Shaping a nanobody against DNA-directed RNA polymerase subunit H

The target, DNA-directed RNA polymerase subunit H: MRWKWLPYHEKLSMAQAKRELKALNIDIEELPLIKISDAVLIDMEERGVRIKVGDIIKISRNSKVAGEGYEYYRRVVL

The starting nanobody: QVQLQESGGGLVQPGGSLRLSCTASESPTNSRSMGWYRQISGKERELVARIKSSTDRTDYSDSVKGRFTITRDNTKNTVYLQMNSLKRGDTAVYYCNALMRPSSDLVSIWGQGTQVTVSS

Backbone model:
């Protein structure tokens, strides 16, 4: 429970990203951006996740204040 | 912060009806849509019905068209899913979703889900 409210970042395959975004009626071009130099993405690469420009990052967050089930998407850019 | 509370799930016989409700804890800022998704056991979560906040335009999956109706009551921050002519294949956990654009962000919010079981 306590550990579930911390943000969790994952790289989606392009196929999975397209399916999730289509189901939510979100265009990939409207996503907020994250720089490939972002400290979170550098940490993910150090843990063995290969990241490149154009990848989609999904952020999942459970919060005591906001409740559970918050999801965010970012598109990786330079 | 916005939380979604689903209710109305349960056990029903084939051909029966249920009405699901989803209430947002506060009026969502820059709400884009609210809707219902379901997860049939062993499958990915799929769209059931969605209603756009600005226009009340609705979108339904083909499997529920003509049987399910989504409606909204903005005065209560609530969306409803009327489910008629239920089939065993409709058995799933039903999740409420709200898609919001606060500031420059894009946020998808999910409820905890409510079980619908169609069984004789």
């Amino acid at each position: 429970m306590r550990w579930k409210w911390l943000p969790y970042h994952e790289k989606l395959s392009m196929a999975q990203a397209k399916r999730e975004l289509k189901a939510l009626n979100i265009d990939i071009e409207e996503l907020p951006l994250i720089k490939i130099s972002d400290a979170v993405l550098i940490d993910m690469e150090e843990r063995g996740v290969r990241i490149k420009v154009g990848d989609i990052i999904k952020i999942s967050r459970n919060s005591k204040v906001a409740g559970e089930g918050y999801e965010y998407y970012r598109r990786v850019v330079l | 912060q916005v939380q979604l509370q689903e209710s109305g799930g349960g056990l029903v016989q084939p051909g029966g009806s249920l009405r699901l409700s989803c209430t947002a804890s506060e009026s969502p800022t820059n709400s884009r849509s609210m809707g219902w998704y379901r997860q049939i056991s062993g499958k990915e979560r799929e769209l059931v019905a969605r209603i756009k906040s600005s226009t009340d335009r609705t979108d339904y999956s083909d499997s529920v068209k003509g049987r399910f109706t989504i409606t909204r009551d903005n005065t209560k921050n609530t969306v409803y899913l009327q489910m008629n002519s239920l089939k065993r294949g409709d058995t799933a956990v039903y999740y409420c979703n709200a898609l919001m654009r606060p500031s420059s962000d894009l946020v998808s919010i999910w409820g905890q889900g409510t079980q619908v079981t169609v069984s004789s």

The site joins a helical patch, including target Ala23 and Leu24, to nearby Ile26 and Glu30 and a strand running from Gly69 to Arg74. The binder lays CDR3 along that strand, supported by CDR1, CDR2 and framework residues. Numbering is sequential along each chain, with no antibody scheme. All structures and binding changes here are computed predictions, not measurements. Each step changes the template, meaning the best design so far.

1. Does changing binder asparagine 97 to tyrosine and aspartate 105 to asparagine tighten or loosen binding? It is predicted to loosen it greatly, with no reliable complex emerging. In the template, Asn97 grazes target Leu24, while Asp105 rests on target Tyr72 and forms a salt bridge with Arg74. Added bulk at 97 or lost charge at 105 could be responsible.

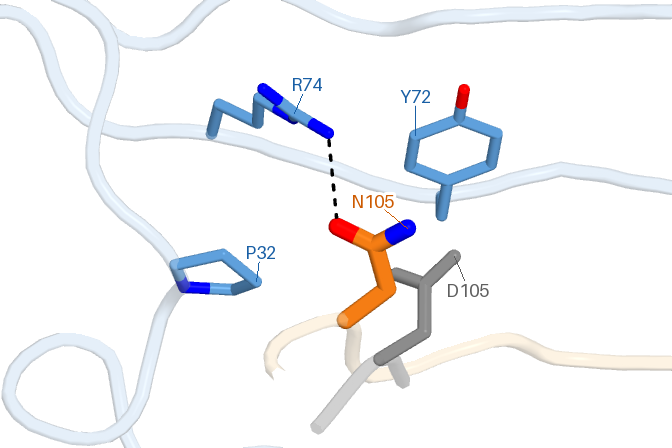
Binder aspartate 105 (gray) to asparagine (orange), with target Pro32, Tyr72 and Arg74 (blue). In every panel, a dashed line is a polar contact in that particular model; the text follows the consensus of the predictions, so the two can differ.

2. What does binder leucine 99 to tyrosine do to binding? It severely impairs predicted binding. Leu99 packs against target Ile26, whereas the tyrosine variant has no dependable placement. A long, rigid ring probably does not fit this nonpolar spot.

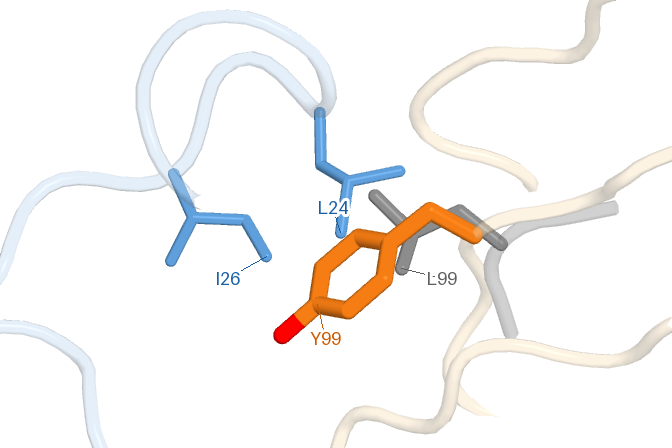
Binder leucine 99 to tyrosine, near target Leu24 and Ile26.

3. Is binder isoleucine 109 to glutamine worth making for tighter binding? No, it is expected to bind far worse. Ile109 lies against target Tyr70, and with glutamine the binding arrangement becomes uncertain. A polar amide is plausibly a poor substitute for hydrocarbon against that ring.

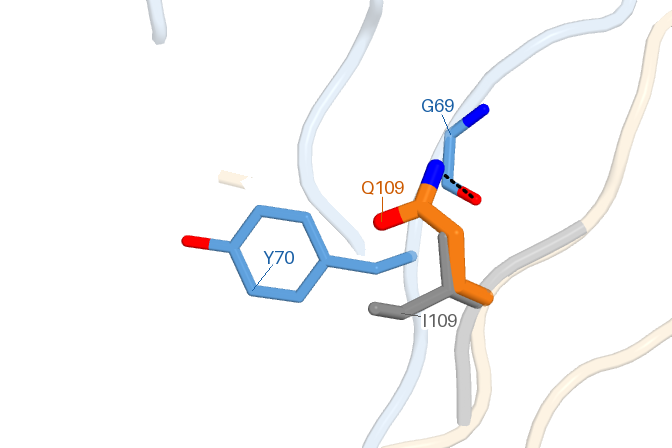
Binder isoleucine 109 to glutamine, near target Gly69 and Tyr70.

4. Does binder leucine 106 to isoleucine disrupt association? No, predicted association improves, and this becomes the template. Leu106 touches target Ile26 and Pro32; Ile106 keeps Ile26 and trades Pro32 for Glu30. Binder Trp110 also gains contact with target Glu68, while binder Asp105 leaves target Tyr72. Branching nearer the backbone may seat the loop better.

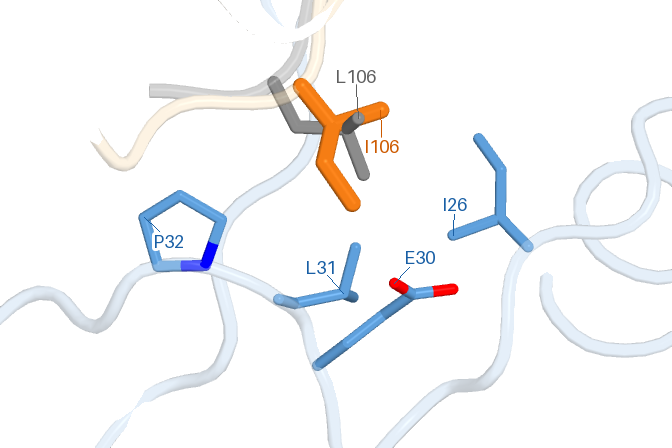
Binder leucine 106 to isoleucine, near target Ile26, Glu30, Leu31 and Pro32.

5. How does the binder fare with threonine 58 to isoleucine? It is modelled to bind about as the template does, so the change is not kept. Neither side chain at this CDR2 position makes lasting contact with the target.

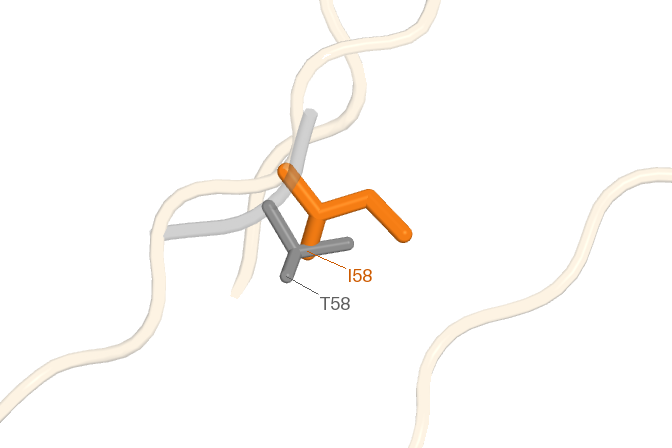
Binder threonine 58 to isoleucine, with no target residue close enough to draw.

6. What affinity change is expected from binder leucine 99 to tyrosine with serine 108 to isoleucine? A large decrease, with no trustworthy complex. In the template, Leu99 meets target Ile26, and Ser108 lies against target Glu71, their backbones hydrogen-bonded. Tyr99 was already damaging alone, so this says little about Ile108.

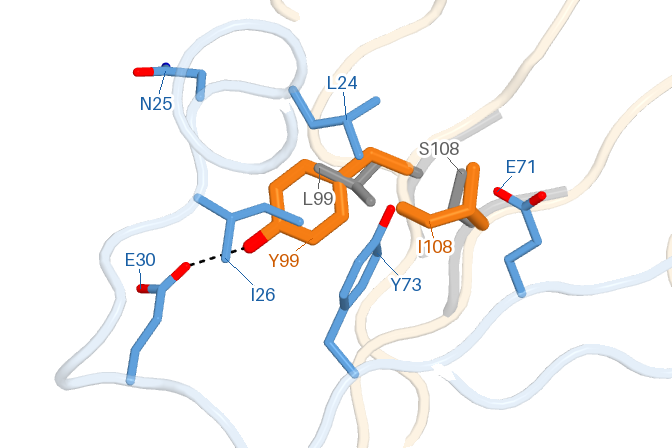
Binder serine 108 to isoleucine and leucine 99 to tyrosine, near target Leu24, Asn25, Ile26, Glu30, Glu71 and Tyr73.

7. Is binding tighter or looser with binder leucine 99 to phenylalanine and aspartate 105 to tryptophan? Much looser, the prediction says, and the binder finds no convincing position. Large rings replace both the leucine against target Ile26 and the acid paired with target Arg74. Crowding or the missing salt bridge could explain it.

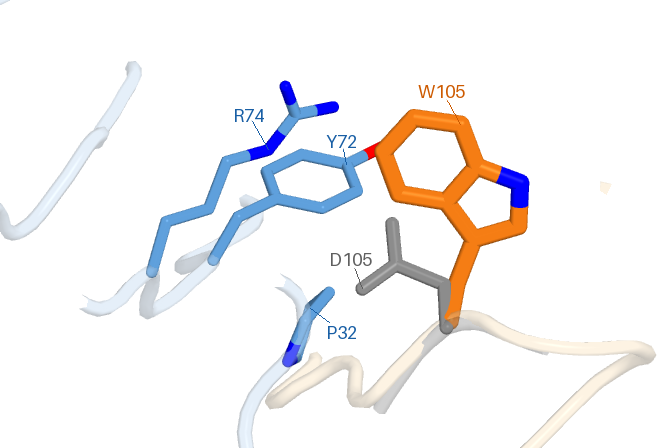
Binder aspartate 105 to tryptophan, near target Pro32, Tyr72 and Arg74.

8. And the effect of binder aspartate 105 to glutamate with serine 108 to threonine? Computed binding weakens. Glu105 preserves the salt bridge to target Arg74. Thr108 keeps the backbone bond to target Glu71, adds another hydrogen bond to that backbone and touches target Leu24. These contacts do not explain the decline, and neither change can be singled out.

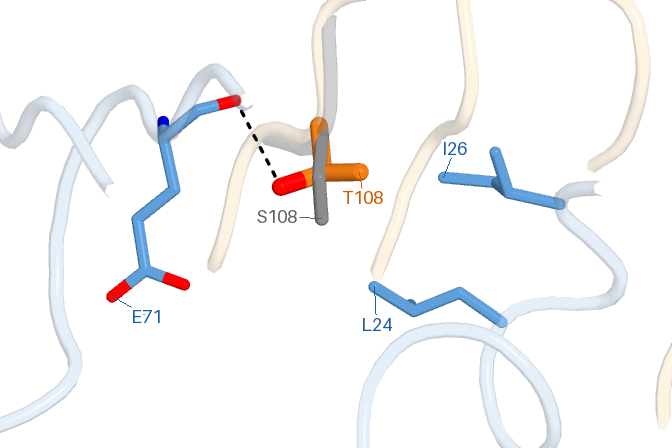
Binder serine 108 to threonine, near target Leu24, Ile26 and Glu71.

9. Would binder methionine 100 to arginine be worth synthesizing? Probably not, as predicted binding is essentially unchanged. Although it sits in CDR3, neither residue steadily engages the target, and the new charge finds no partner there.

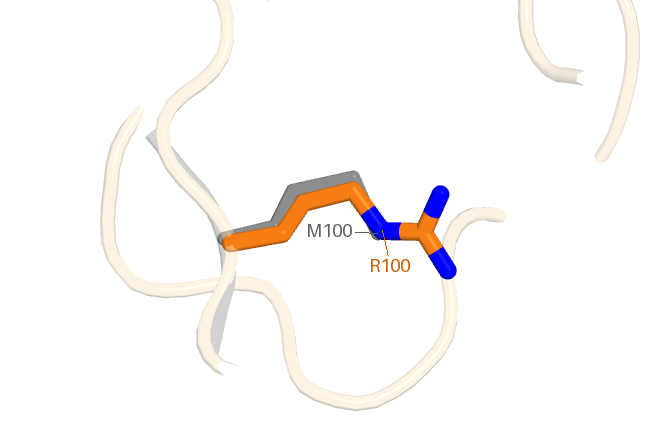
Binder methionine 100 to arginine, with no target residue within drawing range.

10. Does binder leucine 99 to tyrosine disrupt association now that the template carries Ile106? Yes, modelled association suffers badly. Leucine's contact with target Ile26 again gives way to an uncertain complex, suggesting that Ile106 makes no room for the ring.

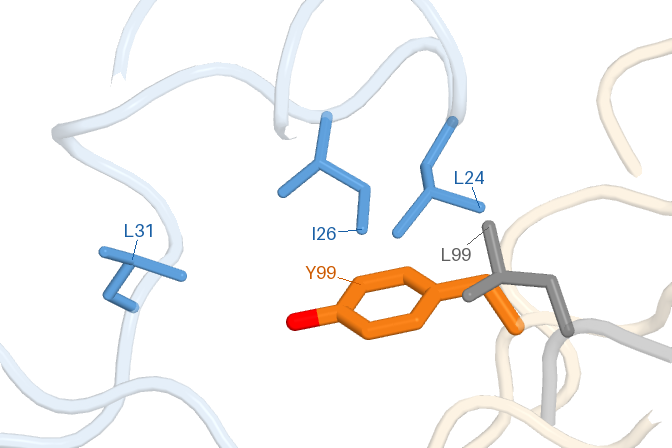
Binder leucine 99 to tyrosine, near target Leu24, Ile26 and Leu31.

11. How does the binder perform with threonine 58 to isoleucine and serine 108 to alanine? It is predicted to bind more tightly, and both changes enter the template. Ala108 retains the backbone bond to target Glu71 but packs against target Leu24 instead of Glu71. Ile58 remains out of contact and was neutral alone, so alanine is the likelier cause. Thr108 also reached Leu24, so small size may matter as well.

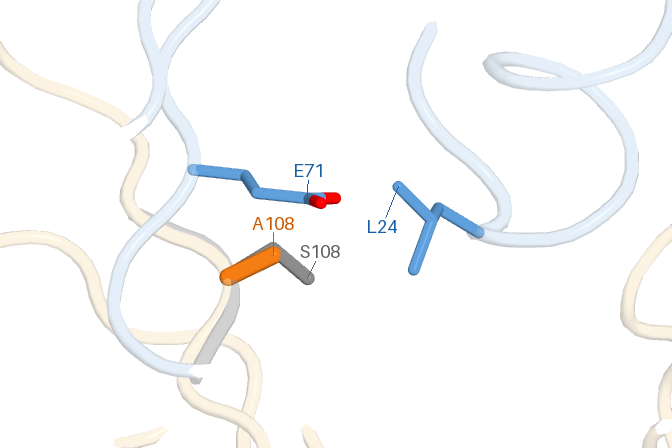
Binder serine 108 to alanine, near target Leu24 and Glu71.

12. What happens to expected affinity with binder valine 107 to isoleucine? Nothing to speak of, so valine stays. Both branched side chains lie against target Tyr70 and Tyr72, and the extra carbon reaches no new partner.

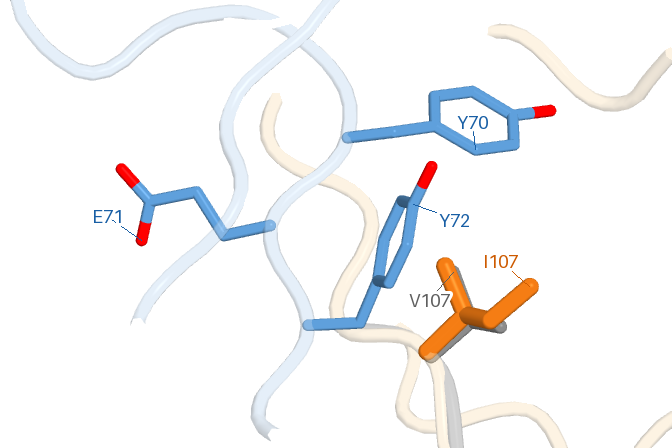
Binder valine 107 to isoleucine, near target Tyr70, Glu71 and Tyr72.

13. Does binder proline 102 to phenylalanine make binding tighter or looser? Tighter, by prediction, and it joins the template. Neither residue holds a steady target contact, but binder Asp105 regains its packing against target Tyr72. Replacing the constrained proline may let CDR3 settle differently, an indirect effect.

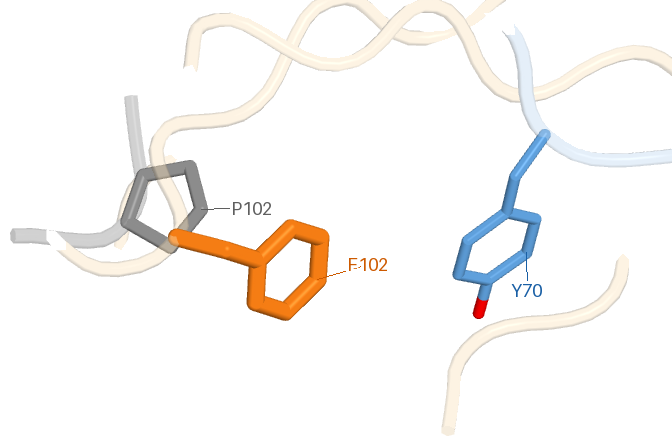
Binder proline 102 to phenylalanine, with target Tyr70.

14. What follows from binder arginine 101 to proline with isoleucine 109 to methionine? Computed binding hardly moves, and the template stands. Arg101, initially salt-bridged to target Glu30, only brushes it by now, so proline gives up little. Met109 lies on target Tyr70 as isoleucine does, which supports a need for nonpolar character there.

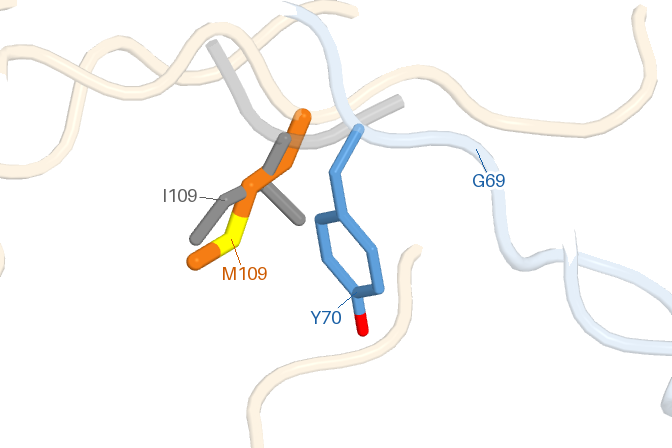
Binder isoleucine 109 to methionine, near target Gly69 and Tyr70.

15. Is binder serine 104 to threonine worth making? Probably not, since expected binding is about the same. Both residues merely skim target Pro32, leaving the added methyl little to do.

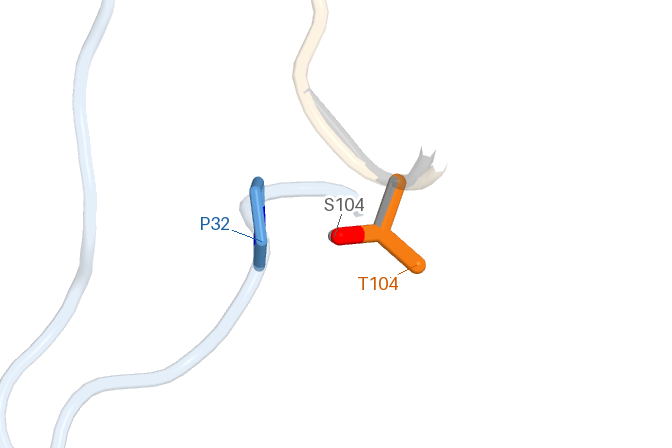
Binder serine 104 to threonine, near target Pro32.

16. Do binder arginine 32 to histidine and serine 104 to tyrosine disrupt association? Yes, predicted association falls sharply. Arg32 hydrogen-bonds to the backbone of target Asn25 and forms a salt bridge with Glu30; the shorter, mostly neutral histidine does neither. Tyr104 still only skims target Pro32. Binder Tyr37 also loses target Leu24, and binder Asp105 loses target Tyr72. Losing arginine is the likelier cause, though it is not tested alone.

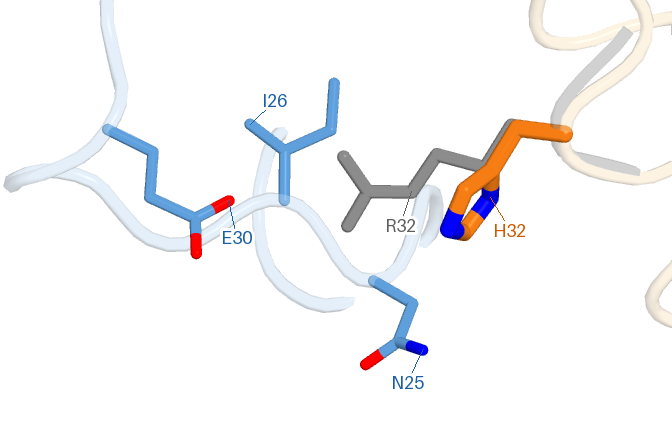
Binder arginine 32 to histidine, near target Asn25, Ile26 and Glu30.

17. How does the binder fare with leucine 99 to isoleucine and aspartate 105 to phenylalanine? It is modelled to bind more weakly, so neither is kept. Ile99 touches target Leu24 instead of Ile26. Phe105 packs against target Pro32, Tyr72 and Arg74 but cannot form the salt bridge. Binder Arg101 recovers its bridge to target Glu30, while binder Val107 and Ala108 lose target Tyr72 and Leu24, respectively. The new contacts apparently do not repay the losses.

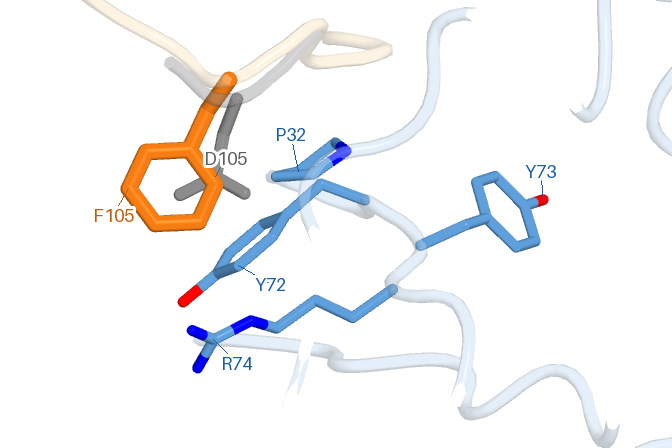
Binder aspartate 105 to phenylalanine, near target Pro32, Tyr72, Tyr73 and Arg74.

The best design is the template from step 13, carrying Ile58, Phe102, Ile106 and Ala108. It forms a confidently modelled interface and is predicted to bind far better than the start.

Its sequence: QVQLQESGGGLVQPGGSLRLSCTASESPTNSRSMGWYRQISGKERELVARIKSSTDRIDYSDSVKGRFTITRDNTKNTVYLQMNSLKRGDTAVYYCNALMRFSSDIVAIWGQGTQVTVSS

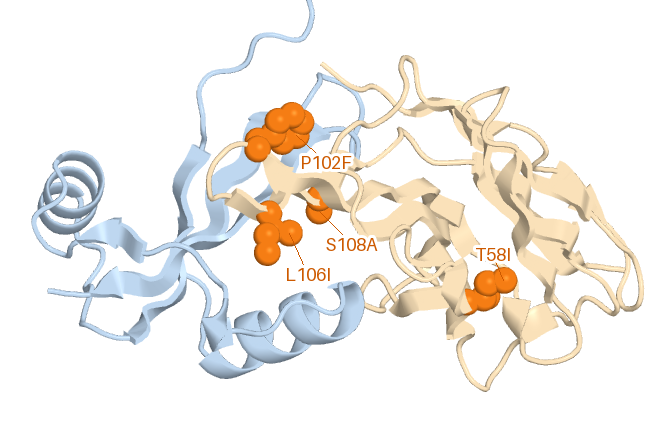
The final complex, with the target pale blue, the binder pale orange and side chains that differ from the start as orange spheres.

What does this target want from a binder? The predictions favor a closely fitted, nonpolar CDR3: Leu99 and Ile106 against target Ile26, a small Ala108 beside target Leu24, valine or isoleucine at 107 against target Tyr70 and Tyr72, and isoleucine or methionine at 109 against Tyr70. Backbone hydrogen bonds from binder Ala108 and Trp110 to target Glu71 and Gly69 secure the strand, while binder Tyr37 and Arg50 bond to the backbone of target Ala23. Phenylalanine is preferred over proline at 102, apparently indirectly.

Around this core, the predictions favor keeping binder Arg32 opposite target Glu30 and binder Asp105 opposite target Arg74, although both were only replaced alongside other changes. They argue against aromatic rings at 99 and a polar amide at 109, and show little to gain from the single changes tried at 58, 100 and 104.